How does a binder grip a surface where greasy side chains sit among negative charges? That is the problem posed by this site on an acyl carrier protein from Actinomycetes. Covering its leucines and isoleucine can be favorable, but the neighboring aspartates and glutamate are costly to pull away from water.

The target sequence: MTDTFDAVVELLSSRFDIEPENVTMTATFDDIDLDSLSQIELGTAIKKKFGVEISDDDLAAMSTIGDVVDSLADKLAGAGVTS

The starting design, a helical minibinder of 94 residues: SSPAARRAHRDIIEILESVINFLGRKLDREIARRARRGASGESLRELRRAVEALIGQIKALLQIMKSDPNADVPEVRRQAKIPLRQIDARLRAQ

In silico complex, binder last:
Amino acid sequence: MTDTFDAVVELLSSRFDIEPENVTMTATFDDIDLDSLSQIELGTAIKKKFGVEISDDDLAAMSTIGDVVDSLADKLAGAGVTS
Amino acid sequence: SSPAARRAHRDIIEILESVINFLGRKLDREIARRARRGASGESLRELRRAVEALIGQIKALLQIMKSDPNADVPEVRRQAKIPLRQIDARLRAQ
């Protein structure tokens, strides 16, 4: 679970050709050249990999990689098991 | 067609539907931002008109995918990027 950021970095690097060293919690989508189609495809990849939905309204309000990571972590915590 | 091809066909339909909604929301947000910064009503109407026309091109591609189960998914994806890039450029601040 604490690996949510790392999982997002792996998706960005493996599926979108983004250099991992450029990905930080504060990096904007423009900072890493992630266009609108790629942003939607990232949401789809997250849905397929983790089984959680990030709506297009949610994505449109996001600006940074941290927004994606936080949303994913929140949805996984809501769907998962408490220790 | 193969199971993988049918899945790719369904996936691109979902993606195009999401992109259309996403770009509509981004347009509304950008218009509001420019209005707050003092942009003229005429310039905002022009931005809306231009972006909506480009979204219309993406909607036409979506209809092709919905009406033709044998549509060329890679080609439709390539064609969708053209209006999408133009929209992204217009919605980028300055």

All structures and outcomes here are computed rather than measured, with each effect judged by comparing modelled interfaces. Each round makes one substitution in the baseline, meaning the best design so far.

## Round 1: Arg25

Q: What does R25L do in the binder's first helix?

A: Predicted binding is improved. Arg25 lies against the target's Asp57 and forms a salt bridge with it. Leucine gives up that bridge but rests on Asp56, Asp57 and Ala60, suggesting that broader packing is worth more here than an ion pair. R25L joins the baseline.

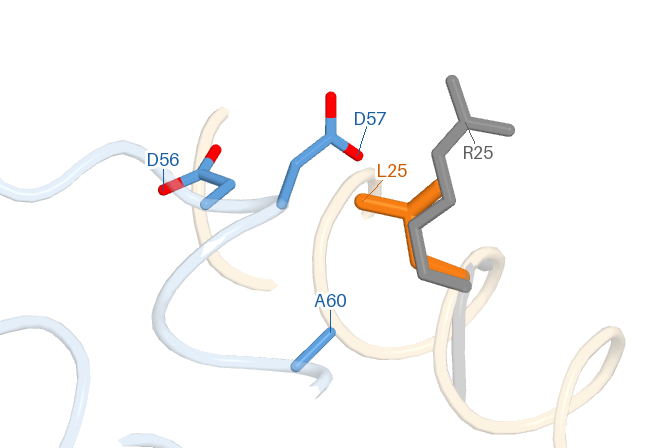
R25L beside target Asp56, Asp57 and Ala60, with the old side chain gray, the new one orange and target residues blue. Throughout, dashed lines are the polar contacts of just the one model drawn; only those that persist from model to model count as bonds in the text.

## Round 2: Lys26

Q: Next door, how does the charge-preserving K26R fare?

A: It comes out behind in the prediction. Both side chains hydrogen-bond to the target's Ser36 and touch its Ala60, so the contacts do not explain the difference. Lys26 stays.

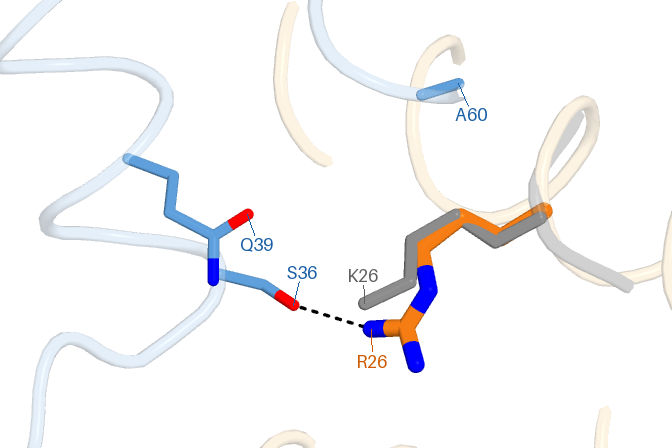
K26R with target Ser36, Gln39 and Ala60.

## Round 3: Phe22

Q: What happens when F22L removes an aromatic ring from the first helix?

A: Predicted affinity increases greatly. Leucine keeps phenylalanine's contacts with target Ser36, Ile40, Leu59 and Ala60 but no longer reaches Gln39, which now hydrogen-bonds to the binder's Lys26. The smaller side chain may fit this largely nonpolar patch better while leaving room for that bond. F22L is carried forward.

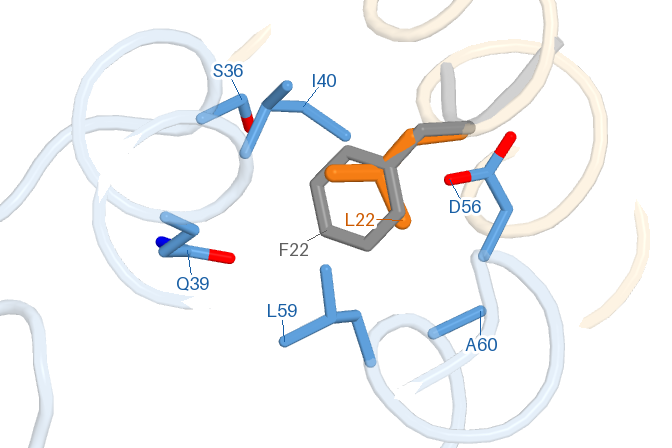
F22L among target Ser36, Gln39, Ile40, Leu59 and Ala60.

## Round 4: Leu84

Q: In the third helix, what comes of shortening a side chain with L84V?

A: The design is more likely to bind, by the model. Leu84 touches target Asp35 and Leu37; valine holds both and adds Ser36, which the binder's Val19 now reaches too. Less bulk plausibly lets the helices settle closer around that serine. The baseline takes L84V.

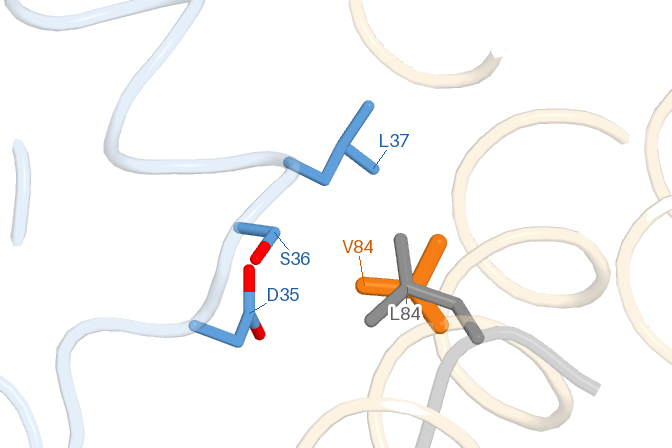
L84V next to target Asp35, Ser36 and Leu37.

## Round 5: Arg92

Q: R92E reverses a charge in a binder loop. What is the effect?

A: Predicted binding is essentially unchanged. Arginine contacts the target's Asp30 through packing and a salt bridge, whereas glutamate puts a negative charge near it. Perhaps water and loop flexibility soften both attraction and repulsion. Arg92 is retained.

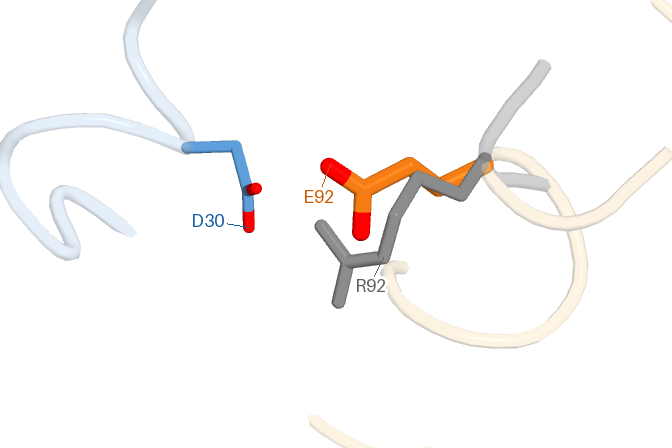
R92E near target Asp30.

## Round 6: Glu42

Q: What if E42P puts a proline in the second helix?

A: The prediction stays about level. Neither residue makes lasting contact with the target. Proline often disrupts helices, but any such cost does not show at this interface. The baseline keeps Glu42.

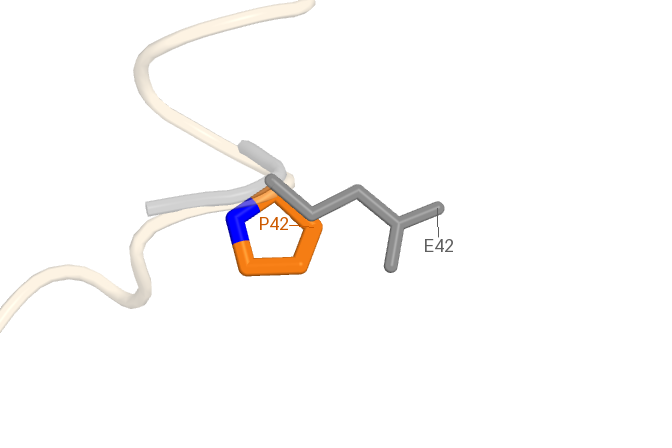
E42P, with no target residue close enough to draw.

## Round 7: Ile15

Q: How does the first helix respond to I15W?

A: Predicted binding is sharply reduced. Tryptophan meets the same target residues as isoleucine: Leu37, Ile40 and Glu41. The losses appear on the binder's third helix, where Lys81 and Val84 stop packing against target Asp35, and Lys81 loses its hydrogen bond to target Ser38. The large ring may wedge the proteins apart. Ile15 stays.

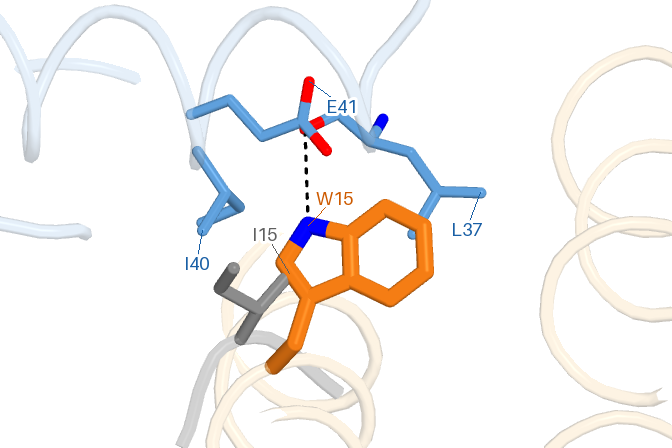
I15W against target Leu37, Ile40 and Glu41.

## Round 8: Leu25

Q: What does L25M, a switch to an unbranched side chain, change?

A: Predicted affinity hardly moves. Methionine covers target Asp56, Asp57 and Ala60 just as leucine does, which fits the idea that this position rewards nonpolar packing more than one exact shape. Leu25 remains.

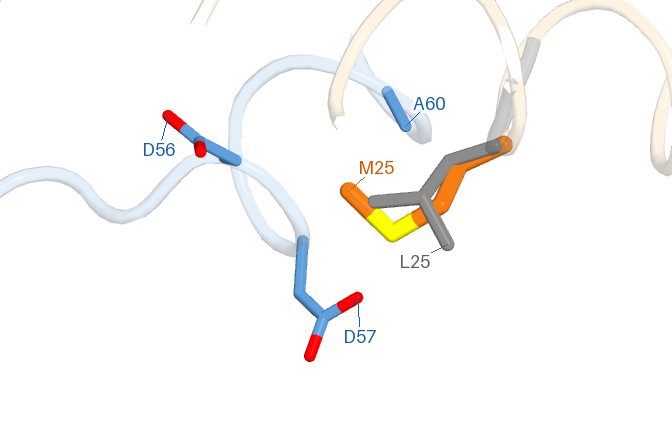
L25M with target Asp56, Asp57 and Ala60.

## Round 9: Asp88

Q: D88H removes an acid from the third helix. How does that play out?

A: Predicted affinity decreases. Aspartate hydrogen-bonds to both the backbone and side chain of target Ser36. Histidine does the same and also presses against Asp35 and Ser36. However, the binder's Val19 and Lys26 lose their hold on that serine, and its Lys81 no longer packs against Asp35. Accommodating the ring seems to unsettle the surrounding interface, and Asp88 is kept.

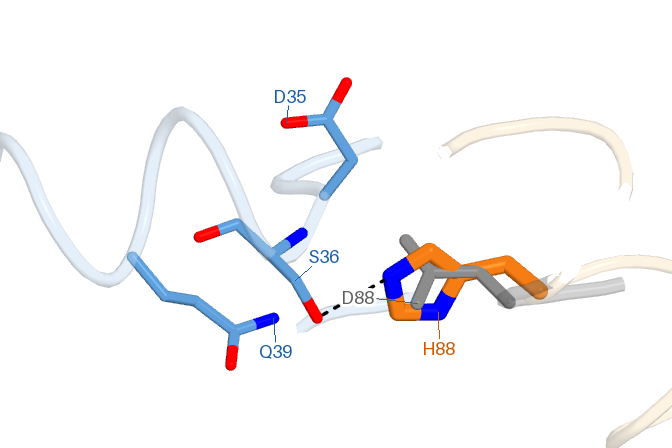
D88H beside target Asp35, Ser36 and Gln39.

## Round 10: Ile15 again

Q: What about a positive charge in the first helix, through I15K?

A: The two designs are about even in the prediction. Lysine drops isoleucine's contact with target Leu37, still touches Ile40 and Glu41, and forms a salt bridge with the glutamate. The gain may offset the loss, and a slender, flexible chain is probably easier to house than tryptophan. The baseline is left as it is.

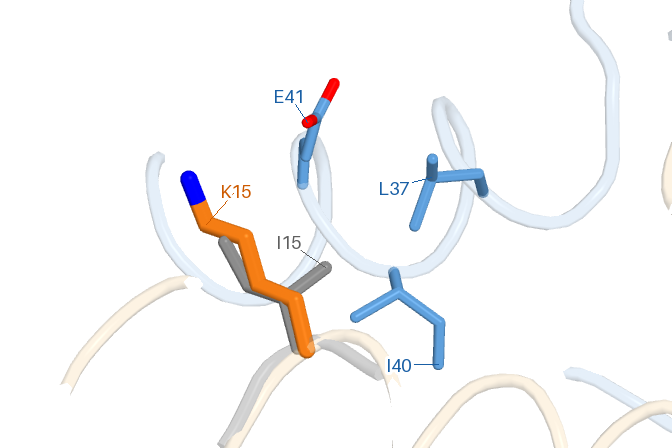
I15K with target Leu37, Ile40 and Glu41.

## Round 11: Arg77

Q: In the third helix, how does R77Y compare?

A: It is about as likely to bind, by the model. Arginine's salt bridge to target Glu41 gives way to a hydrogen bond, plus packing against Leu37 and Glu41. Meanwhile the binder's Ile15 loses touch with that glutamate. These changes appear to cancel, and Arg77 stays.

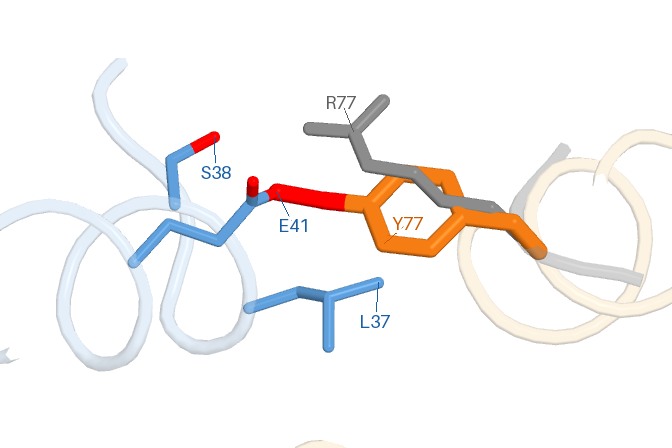
R77Y near target Leu37, Ser38 and Glu41.

## Round 12: Val19

Q: V19L adds a carbon to a first-helix side chain. What follows?

A: Predicted binding holds roughly steady. Either residue sits against target Ser36, Leu37 and Ile40, but with leucine here the binder's Leu22 and Leu23 come away from the serine. The extra size seems tolerable without being useful. Val19 is retained.

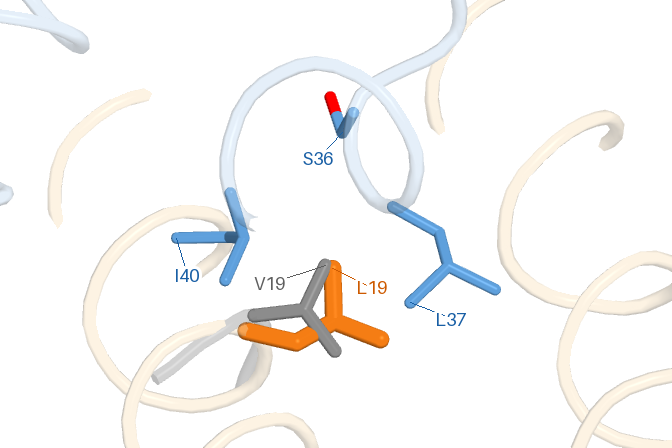
V19L against target Ser36, Leu37 and Ile40.

## Round 13: Val84

Q: What does V84E do in the third helix?

A: The model makes this variant less likely to bind. Glutamate keeps valine's contacts with target Asp35, Ser36 and Leu37 and adds a hydrogen bond to the serine's backbone, but its charge lands close to Asp35. Elsewhere, binder Lys81 loses packing against Asp35, while binder Asn21 gains some against target Asp56. Repulsion, and perhaps the longer side chain, likely outweighs the gains. Val84 stays.

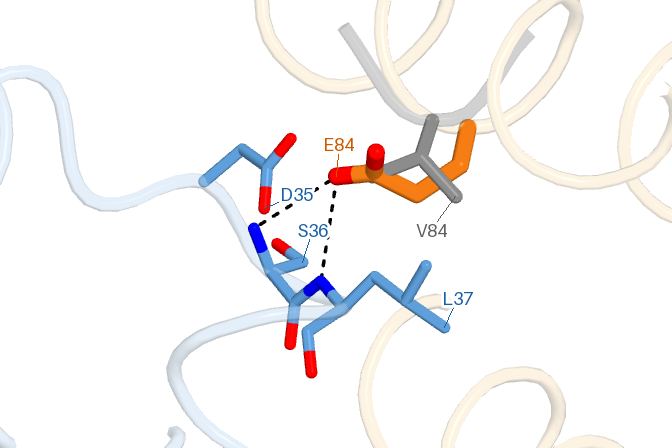
V84E beside target Asp35, Ser36 and Leu37.

## Round 14: Asn21

Q: How does N21R, which adds a positive charge to the first helix, turn out?

A: There is no real shift in predicted affinity. Asparagine's hydrogen bond to target Asp56 is replaced by a salt bridge to Asp57, apparently an even trade. The baseline keeps Asn21.

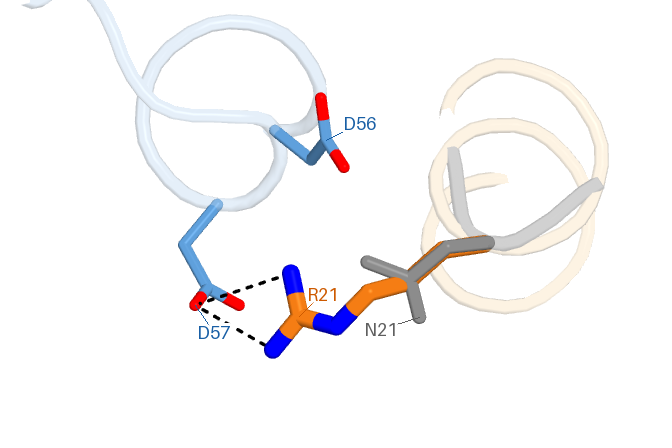
N21R with target Asp56 and Asp57.

## Round 15: Val19 again

Q: And what happens with arginine two positions earlier, in V19R?

A: It falls far behind in the prediction. Valine nestles against target Ser36, Leu37 and Ile40, but the arginine variant cannot be placed reliably on the target, so its contacts are unknown. Presumably a long, charged side chain does not fit a snug spot that accepts valine or leucine. Val19 remains.

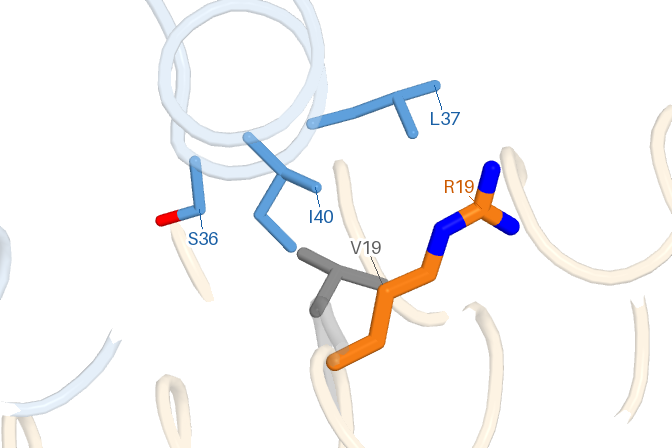
V19R with target Ser36, Leu37 and Ile40.

## Round 16: Lys26 again

Q: What is the result of K26E, a charge reversal in the first helix?

A: Predicted binding is reduced. Glutamate still hydrogen-bonds to target Ser36 but lacks lysine's bond to Gln39 and its contact with Ala60. The binder's Lys81 also slips off target Leu37. A negative charge may suit this acidic surface poorly, though arginine's result suggests that lysine's shape matters too. Lys26 is kept.

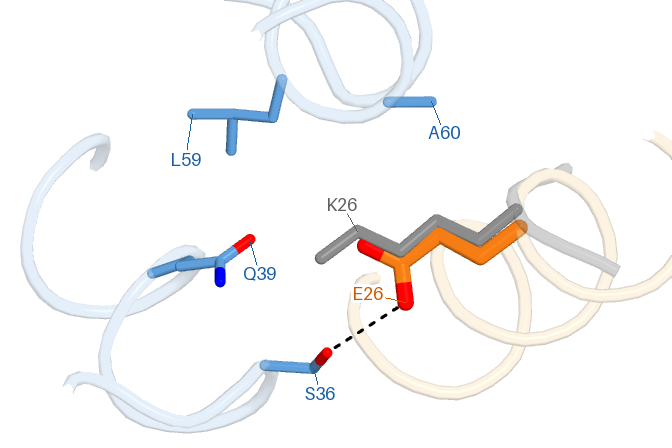
K26E among target Ser36, Gln39, Leu59 and Ala60.

## Round 17: Asp11

Q: Earlier in the first helix, what does D11Y bring?

A: Predicted binding is much the same. Aspartate has no consistent partner on the target, while tyrosine leans on Glu41 and hydrogen-bonds to it. These added contacts may be too peripheral to matter, and the substitution is not carried forward.

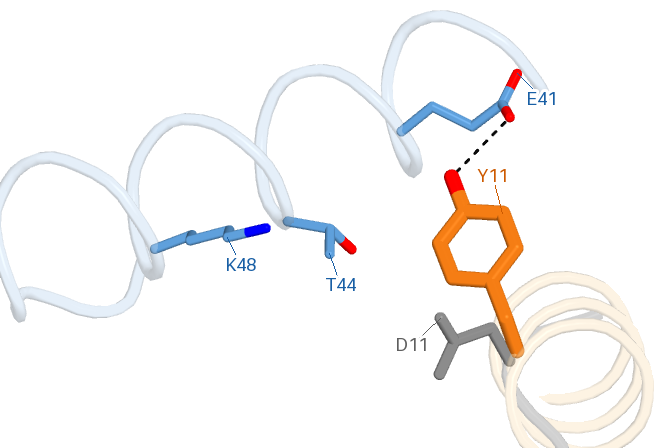
D11Y near target Glu41, Thr44 and Lys48.

## What this target wants

The best design carries R25L, F22L and L84V. It comes out far ahead of the start in the prediction, and its interface is modelled with confidence.

Its sequence: SSPAARRAHRDIIEILESVINLLGLKLDREIARRARRGASGESLRELRRAVEALIGQIKALLQIMKSDPNADVPEVRRQAKIPVRQIDARLRAQ

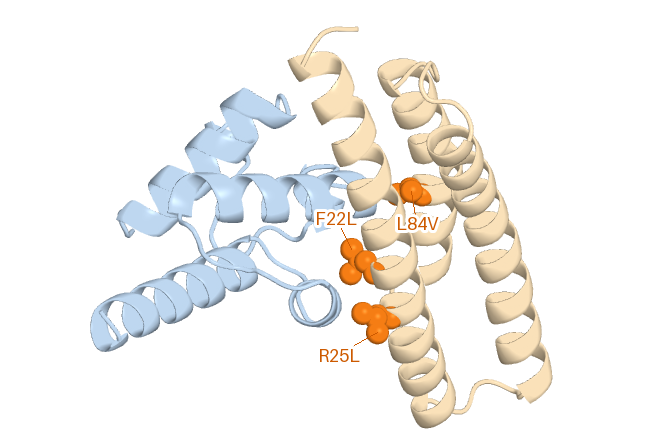
The whole final complex, with the target pale blue, the binder pale orange, and the side chains from F22L, R25L and L84V as orange spheres.

The predictions favor modestly sized aliphatic side chains at the center of the interface. Binder Ile15, Val19 and Val84 gather around the target's Leu37, while binder Leu22 spans target Ile40, Leu59 and Ala60. Leucine is preferred to phenylalanine at binder position 22, and valine to leucine at 84. Position 19 takes valine or leucine, and position 25 does well with leucine or methionine, even beside the target's aspartates.

Among polar contacts, the model favors keeping binder Lys26 and Asp88, both hydrogen-bonded to the target's Ser36. Salt bridges from binder positions 15, 21, 77 and 92 come or go with little predicted effect, so an acidic target does not automatically reward more positive charge.

The binder residues to avoid, by these predictions, are above all tryptophan at 15 and arginine at 19, followed by glutamate at 84, histidine at 88, and arginine or glutamate at 26. The favored binder fits compact nonpolar side chains against the target's greasy patch and preserves the hydrogen bonds around its Ser36.